# Tuning a nanobody against the protease inhibitor Inh

The target is the protease inhibitor Inh from Comamonadaceae, and the binder is a 121-residue nanobody. Every structure here is computed, and every effect on binding comes from calculation rather than experiment.

Target sequence: MIAKTRLTMLAACAILSVATSAVAQEQAWTGEQIKAAWVGKKVFGRSATGGLIDFHMRADGTATVATGNLVDSGTWRAIEAGYCATWKKIRAGEERCFKVVNRNGKVLVLNPDGAIGTEILNVVD

Starting nanobody: QVQLQESGGGLVQAGGSLRLSCAASGTILSLRVIGWYRQAPGKEREFVAAIFPNGNTDYADSVKGRFTISRDNAKNTVYLQMNSLKPEDTAVYYCAVYDLRRRDEPTRIYWGQGTQVTVSS

Backbone model:
């Protein structure tokens, strides 16, 4: 009586207790995913301040960016969970590092404080 | 010498519709990223819509569901269909072409002269 009843009750409780532990969580792209998706291509986005921008990351670590009001050049590097960029004009040459996430069907570049900096719209060869 | 000519602007009552055209010479629009921008008096130029070579589109939140960007490759022309117009849509509308040429050069952006859209209440 006791051993069979306990085993049955434990099996039922174990099944019920495994029901829901998953919570959907946002994942940042790895540097390898960023390289595979963007290197050698024009990446178009819409900045948080408005306007269409495009940037071009090269395999040699150089980069360009263009917007309606500004053309700039600089360097970039992949990191484990994101990338860093340094522009000659933008932010007076200060390096800044970003995460890239999928959120609600969009690809977003997040500023270091987590605010949306750029929504990626398309990647053009 | 890329040349862009917008047309189709005018005066329309609120709730009405207009179709803007951007005809291009000196570039092939199907190979480019094309955008519509607008500038109201006293405001900065703002993004309205874009169409990409692969046919994907994007819109500013303020115009989603009311405006449609499209392309006619045979005519080398891009359109902006504007429905359910509001007084807040009053602006000069500009076509922009993102010339993706390169070998180590940044994308060049070419602008049209603009066409006035006025929406009366």
């Amino acid at each position: 009586m006791i051993a069979k009843t306990r085993l049955t009750m434990l099996a039922a409780c174990a099944i019920l207790s495994v029901a829901t532990s998953a919570v959907a969580q946002e994942q940042a792209w790895t540097g390898e995913q960023i390289k595979a998706a963007w290197v050698g291509k024009k990446v178009f986005g819409r900045s948080a301040t408005g306007g269409l921008i495009d940037f071009h990351m090269r395999a040699d670590g150089t980069a360009t960016v263009a917007t309606g009001n500004l053309v700039d050049s600089g360097t970039w590097r992949a990191i484990e969970a994101g990338y860093c960029a340094t522009w000659k004009k933008i932010r007076a040459g200060e390096e800044r590092c970003f995460k890239v996430v999928n959120r609600n069907g969009k690809v977003l570049v997040l500023n270091p404080d987590g605010a949306i900096g750029t929504e990626i719209l398309n990647v053009v060869d | 010498q890329v040349q862009l000519q917008e047309s189709g602007g005018g005066l329309v009552q609120a709730g009405g519709s207009l179709r803007l055209s951007c005809a291009a010479s000196g570039t092939i629009l199907s190979l480019r990223v094309i955008g519509w921008y607008r500038q109201a008096p006293g405001k900065e130029r703002e993004f309205v819509a874009a169409i990409f070579p692969n046919g994907n589109t994007d819109y500013a939140d303020s115009v989603k569901g009311r405006f449609t960007i499209s392309r006619d490759n045979a005519k080398n022309t891009v359109y902006l269909q504007m429905n359910s117009l509001k007084p807040e849509d009053t602006a000069v509308y500009y076509c922009a072409v993102y010339d993706l040429r390169r070998r180590d050069e940044p994308t060049r952006i070419y602008w049209g002269q603009g066409t006035q859209v006025t929406v009366s209440s």

Residues are numbered sequentially along each chain, without an antibody numbering scheme.

The nanobody sits against a surface made mostly of strands. Its Val33, Phe52, Tyr98 and Leu100 surround the target's Phe44. CDR2 reaches the target's Arg46, Leu121 and Asn122, while CDR3 extends across the target's Lys42, Asp54, Thr64 and Val71. Each trial mutates the baseline, the best nanobody so far, beginning with this one.

## Trial 1: positions 58 and 98

Aspartate 58 to glutamate is paired with tyrosine 98 to serine. The aspartate forms a salt bridge with the target's Arg46 and touches Leu121. The tyrosine rests on the target's Phe44 and Leu52 and hydrogen-bonds to the Leu52 backbone.

Predicted affinity decreases sharply, and the model cannot place the nanobody reliably. Glutamate keeps the charge, so the lost aromatic ring is a plausible cause, though the effects cannot be separated.

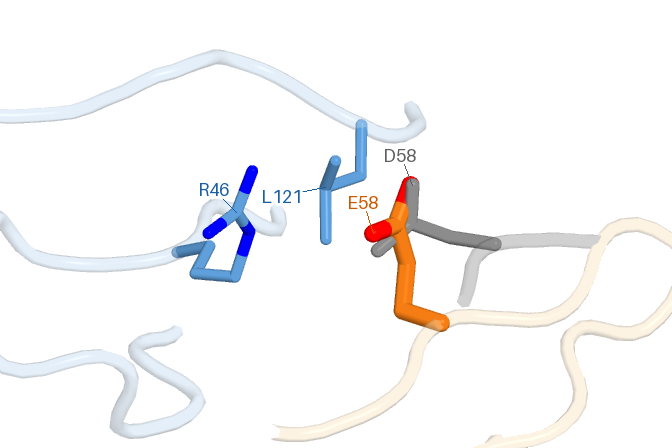
Aspartate 58 to glutamate near the target's Arg46 and Leu121, with the old side chain gray, the new one orange and target residues blue. In every panel, a dashed line is a polar contact in that particular model; some don't hold up in repeat predictions, and the text doesn't count them.

## Trial 2: positions 52 and 107

The mutations are phenylalanine 52 to tryptophan and threonine 107 to aspartate. The phenylalanine lies against the target's Phe44, Leu121 and Asn122, and the threonine hydrogen-bonds to its Lys42 and Asp54.

The pair is predicted to be severely damaging, leaving no dependable binding geometry. Tryptophan may be too bulky, and aspartate may be repelled by the target's Asp54.

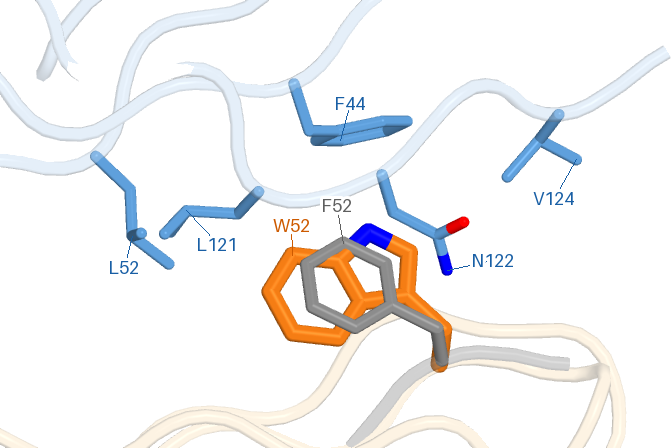
Phenylalanine 52 to tryptophan, with the target's Phe44, Leu121 and Asn122.

## Trial 3: positions 98 and 104

Tyrosine 98 to lysine replaces the ring on the target's Phe44 and Leu52. Aspartate 104 to phenylalanine changes a residue that only grazes the target's Arg58.

By the model, this variant is far less likely to bind, and its placement is uncertain. Burying a charge against hydrophobic side chains could be costly.

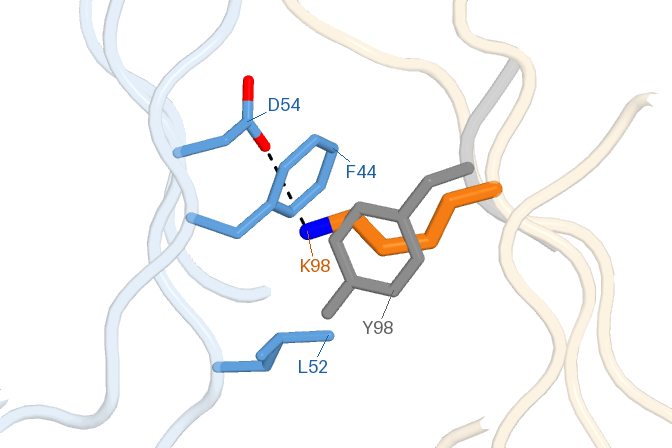
Tyrosine 98 to lysine, with the target's Phe44, Leu52 and Asp54.

## Trial 4: positions 58 and 109

Aspartate 58 to arginine reverses the charge facing the target's Arg46. Isoleucine 109 to tryptophan enlarges a side chain that touches the target's Thr67 and Gly68.

These mutations are expected to hurt greatly, and no trustworthy complex emerges. Repulsion between the arginines or crowding of the target's loop could be responsible.

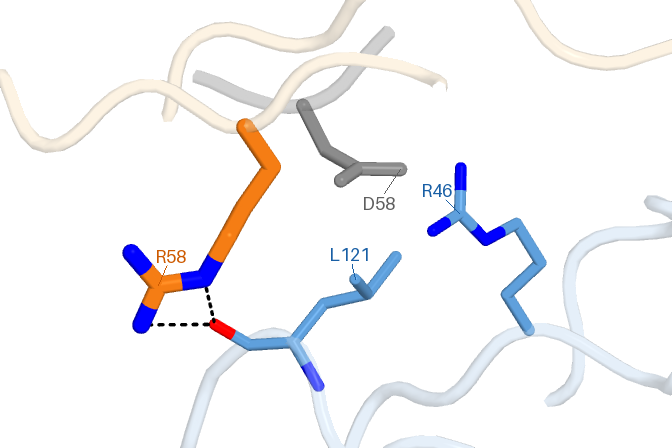
Aspartate 58 to arginine, with the target's Arg46 and Leu121.

## Trial 5: positions 98 and 106

Tyrosine 98 to phenylalanine removes the hydroxyl from the residue hydrogen-bonded to the backbone of the target's Leu52. Proline 106 to lysine alters a contact with the target's Thr64 and Val71.

Predicted affinity decreases, and the docking is unresolved. Because the aromatic ring survives, suspicion falls on the missing hydroxyl or on the loss of proline, which restricts backbone shape.

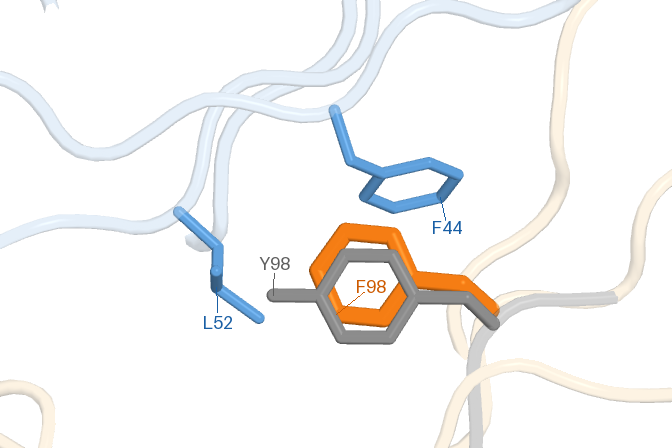
Tyrosine 98 to phenylalanine, with the target's Phe44 and Leu52.

## Trial 6: positions 56, 58, 98 and 100

This trial combines asparagine 56 to leucine, aspartate 58 to valine, tyrosine 98 to tryptophan and leucine 100 to isoleucine. The asparagine brushes the target's Asn122, and the aspartate pairs with its Arg46 but lies near its like-charged Glu119. The tyrosine covers the target's Phe44 and Leu52, and the leucine its Phe44 and Val124.

The combination is predicted to be advantageous and becomes the baseline. Trp98 spreads over the target's Phe44, Leu52, Asp54, Ala66 and Thr67, while Ile100 keeps the leucine's partners. Val58 rests on the target's Leu121, which Leu56 just reaches.

Broader hydrophobic contact may outweigh several losses, including the salt bridge, the tyrosine's hydrogen bond and a hydrogen bond from the binder's Asn54 to the target's Asn122. No single mutation can take the credit.

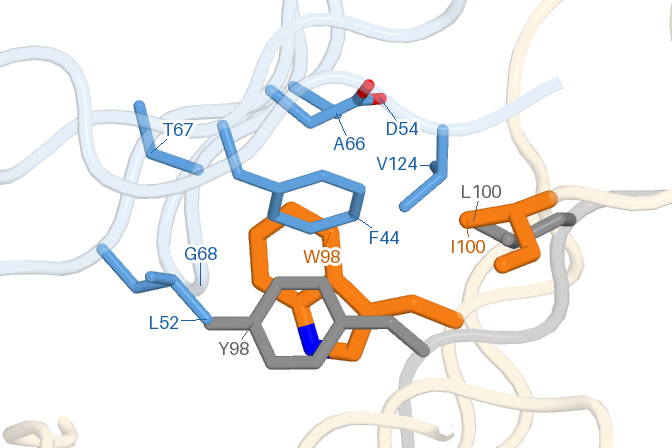
Tyrosine 98 to tryptophan and leucine 100 to isoleucine, with the target's Phe44, Leu52, Asp54, Ala66, Thr67 and Val124.

## Trial 7: positions 33, 100, 102 and 107

Valine 33 to isoleucine and isoleucine 100 to serine both change residues touching the target's Phe44. They come with arginine 102 to lysine, where contact with the target's Lys42 is marginal, and threonine 107 to glutamate, at the hydrogen bonds to its Lys42 and Asp54.

The set is expected to hurt badly, with the nanobody's position left in doubt. Serine probably exposes hydrophobic surface, and glutamate may clash with the target's Asp54.

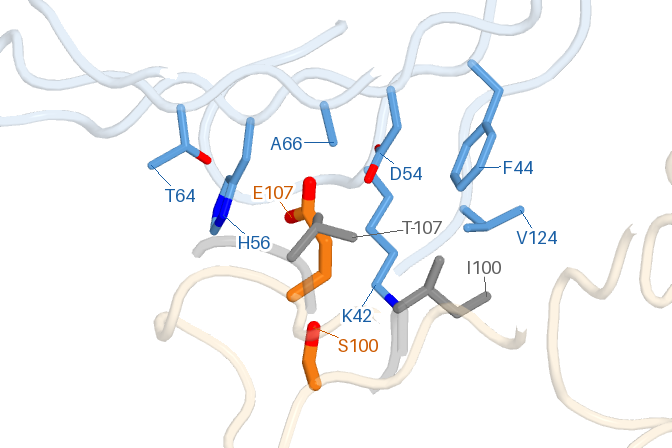
Threonine 107 to glutamate and isoleucine 100 to serine, with the target's Lys42, Phe44, Asp54 and Val124.

## Trial 8: positions 106 and 109

Proline 106 to isoleucine changes the residue resting on the target's Thr64. Isoleucine 109 to glutamate changes one that now skims its Ala66 and Thr67.

The model makes binding much less likely and finds no convincing arrangement. Isoleucine is still hydrophobic, so proline's shape may matter, although the new charge could also be at fault.

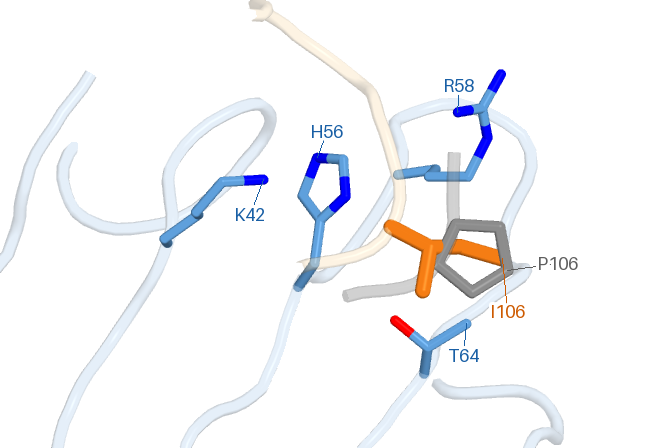
Proline 106 to isoleucine, with the target's His56, Arg58 and Thr64.

## Trial 9: positions 59 and 107

Tyrosine 59 to aspartate accompanies threonine 107 to tyrosine. Tyr59 hardly reaches the target's Arg46, whereas the threonine hydrogen-bonds to its Lys42 and Asp54.

Predicted affinity decreases steeply. The backbone of Asp59 bonds to the target's Arg46. Tyr107 touches the target's Lys42, Asp54, Ala66 and Val71 but hydrogen-bonds only to Asp54. The binder's Glu105 loses its backbone bond to the target's Lys42, and Pro106 leaves the target's Thr64, suggesting that the large ring displaces CDR3.

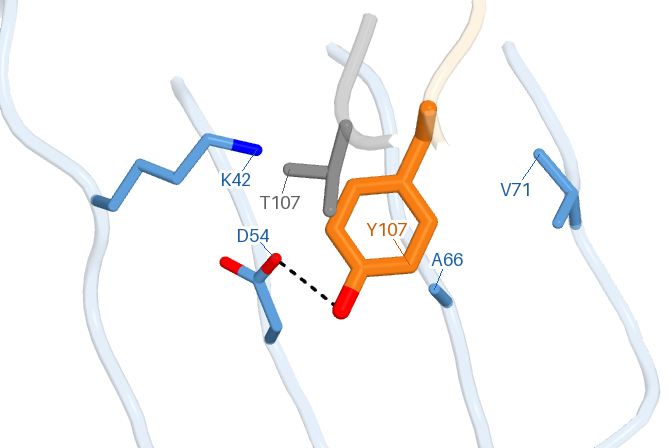
Threonine 107 to tyrosine, with the target's Lys42, Asp54, Ala66 and Val71.

## Trial 10: positions 59 and 98

Tyrosine 59 to valine, at the faint contact with the target's Arg46, joins tryptophan 98 to glycine, which removes the ring spanning the target's Phe44, Leu52, Asp54, Ala66 and Thr67.

The pair is predicted to be damaging. Val59 remains peripheral, and Gly98 makes no lasting contact. The binder's Arg103 and Asp104 gain contacts with the target's Lys42 and His56, respectively, but these apparently cannot make up for the ring.

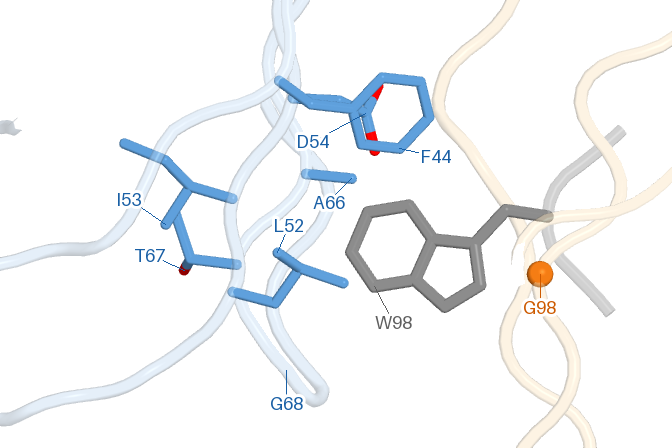
Tryptophan 98 to glycine, with the target's Phe44, Leu52, Asp54, Ala66 and Thr67.

## Trial 11: positions 34 and 105

Isoleucine 34 to threonine changes a residue with no persistent target contact. Glutamate 105 to aspartate shortens one whose backbone hydrogen-bonds to the target's Lys42.

Together they are expected to help, and both enter the baseline. Thr34 stays clear of the target, while Asp105 only brushes its Lys42, Arg58 and Thr64. These contacts do not explain the gain.

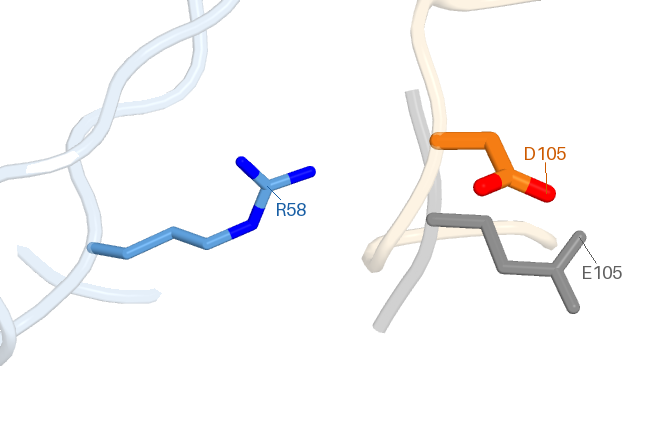
Glutamate 105 to aspartate, with the target's Arg58.

## Trial 12: positions 50 and 103

The mutations are alanine 50 to proline and arginine 103 to tryptophan. The alanine lightly touches the target's Leu52, and the arginine's backbone hydrogen-bonds to its His56.

This nanobody is far less likely to bind, by the model, which cannot settle on an orientation. Proline may distort the start of CDR2, or tryptophan may fit poorly in this polar region.

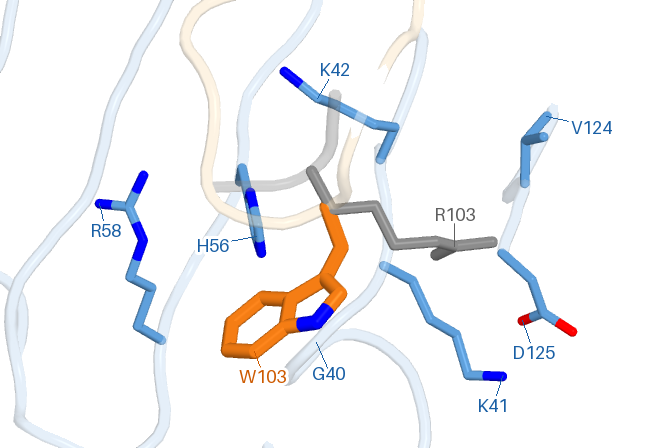
Arginine 103 to tryptophan, with the target's Lys42, His56 and Asp125.

## Trial 13: positions 52 and 103

Phenylalanine 52 to threonine shrinks a side chain lying on the target's Phe44 and Asn122. Arginine 103 to glutamine neutralizes the residue whose backbone bonds to the target's His56.

Predicted affinity decreases markedly, and the modelled complex is unreliable. Threonine probably covers too little of the target's Phe44, and the lost charge may contribute.

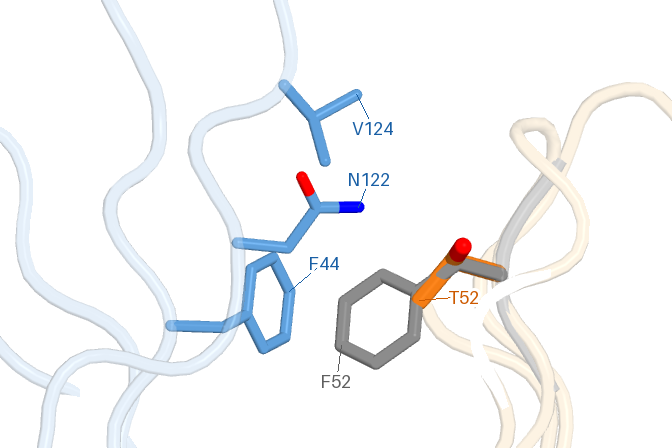
Phenylalanine 52 to threonine, laid onto the earlier design's pose, with the target's Phe44, Asn122 and Val124.

## Trial 14: positions 52, 58, 100 and 103

Phenylalanine 52 to aspartate, valine 58 to threonine and isoleucine 100 to threonine add polarity where the binder meets the target's Phe44, Leu121 and Val124. Arginine 103 to tyrosine changes the residue bonded to the target's His56.

The mutations are predicted to be highly damaging, and no clear binding mode remains. Polar groups are probably costly to bury against this greasy patch.

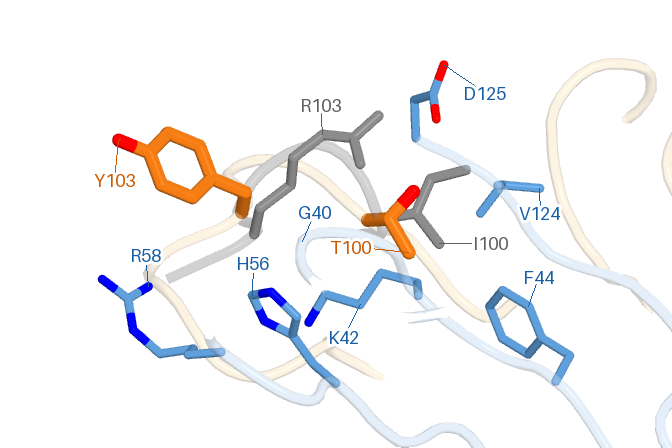
Arginine 103 to tyrosine and isoleucine 100 to threonine, with the target's Phe44, His56, Val124 and Asp125.

## Trial 15: positions 32 and 100

Arginine 32 to asparagine changes a residue with no stable target contact. Isoleucine 100 to leucine restores the original side chain against the target's Phe44 and Val124.

Predicted affinity increases, making this the baseline. Asn32 also stays off the target, and Leu100 has the same partners as isoleucine. Leucine's shape might fit better, or removing the charge might help indirectly, but the contacts do not tell.

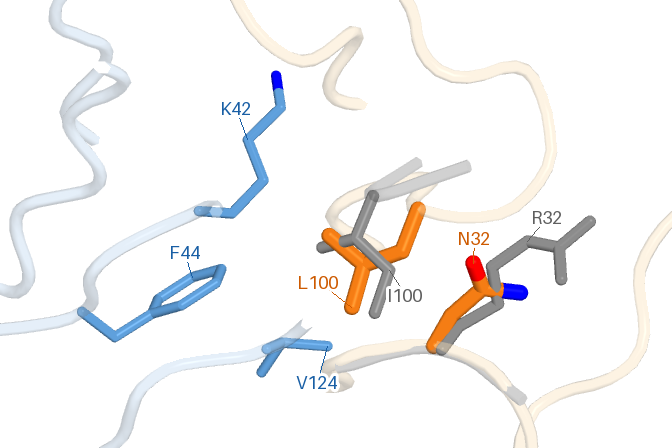
Isoleucine 100 to leucine and arginine 32 to asparagine, with the target's Lys42, Phe44 and Val124.

## Trial 16: positions 59 and 106

Tyrosine 59 to tryptophan is combined with proline 106 to methionine. The tyrosine's backbone now bonds to the target's Arg46, and the proline rests on its Thr64 and Val71.

The pair is expected to hurt substantially. Trp59 keeps the backbone bond, and Met106 extends the proline's contacts to the target's Asp72 and Ser73. However, the binder's Arg45 loses a hydrogen bond to the target's Gly68, and the backbone of its Asp104 switches from the target's Lys42 to Arg58. CDR3 may shift without its proline.

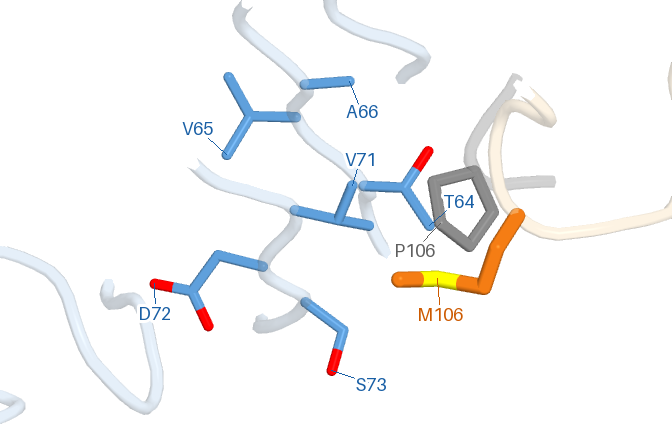
Proline 106 to methionine, with the target's Thr64, Val71, Asp72 and Ser73.

## Trial 17: positions 103 and 107

Arginine 103 to serine comes with threonine 107 to aspartate. The arginine now hydrogen-bonds to the backbone of the target's Asp125, and the threonine to its Lys42 and Asp54.

By the model, binding becomes far less likely. Those bonds vanish, leaving Ser103 grazing the target's His56 and Asp107 its Val71. The binder's Asp104 and Asp105 also lose hydrogen bonds to the target's Lys42 and His56, respectively. Serine's short reach and aspartate's repulsion from the target's Asp54 may together unravel this network.

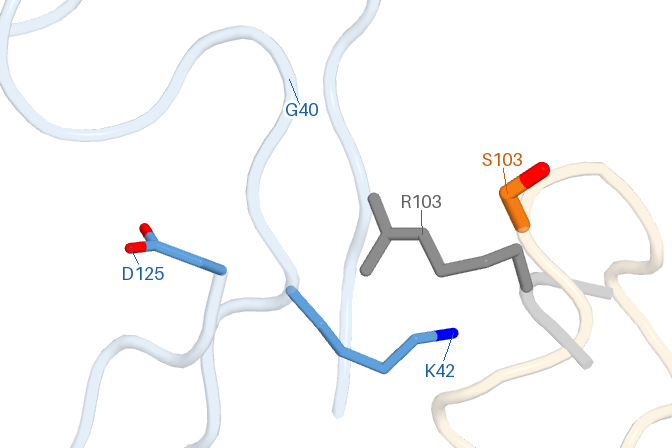
Arginine 103 to serine, with the target's Gly40, Lys42 and Asp125.

## What this target wants

The best design comes from trial 15. It has a confidently modelled interface and is predicted to bind far better than the start, from which it differs at Asn32, Thr34, Leu56, Val58, Trp98 and Asp105.

Final nanobody: QVQLQESGGGLVQAGGSLRLSCAASGTILSLNVTGWYRQAPGKEREFVAAIFPNGLTVYADSVKGRFTISRDNAKNTVYLQMNSLKPEDTAVYYCAVWDLRRRDDPTRIYWGQGTQVTVSS

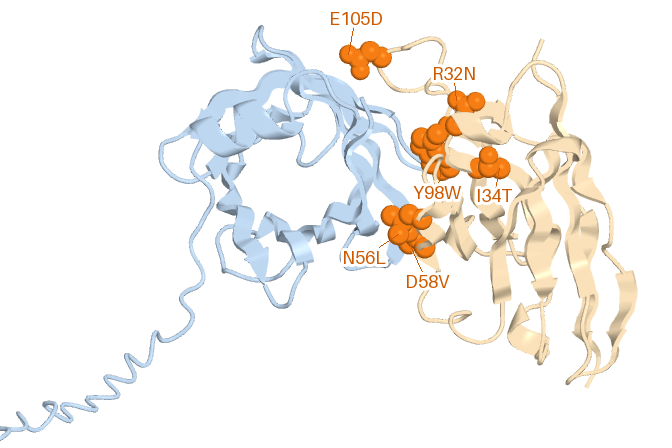
The final complex, with the target pale blue, the binder pale orange and side chains that differ from the start as orange spheres.

The predictions favor a hydrophobic cluster around the target's Phe44, built from the binder's Val33, Phe52, Trp98 and Leu100. Position 98 appears to suit a broad aromatic ring, 52 a phenylalanine and 100 a branched aliphatic side chain. Nearby, Leu56 and Val58 cover the target's Leu121, and the original salt bridge appears dispensable.

They also favor a closely fitted, polar CDR3. Arg103 reaches the backbone of the target's Asp125, and Asp105 hydrogen-bonds to the target's His56 and Thr64 and forms a salt bridge with its Arg58. Pro106 rests on the target's Thr64 and Val71, while the small, neutral Thr107 bridges its oppositely charged Lys42 and Asp54.

The models argue against small or charged replacements in the hydrophobic cluster, acidic or bulky residues at binder position 107, and replacing Arg103 or Pro106. Because mutations always came in groups, each preference is an inference.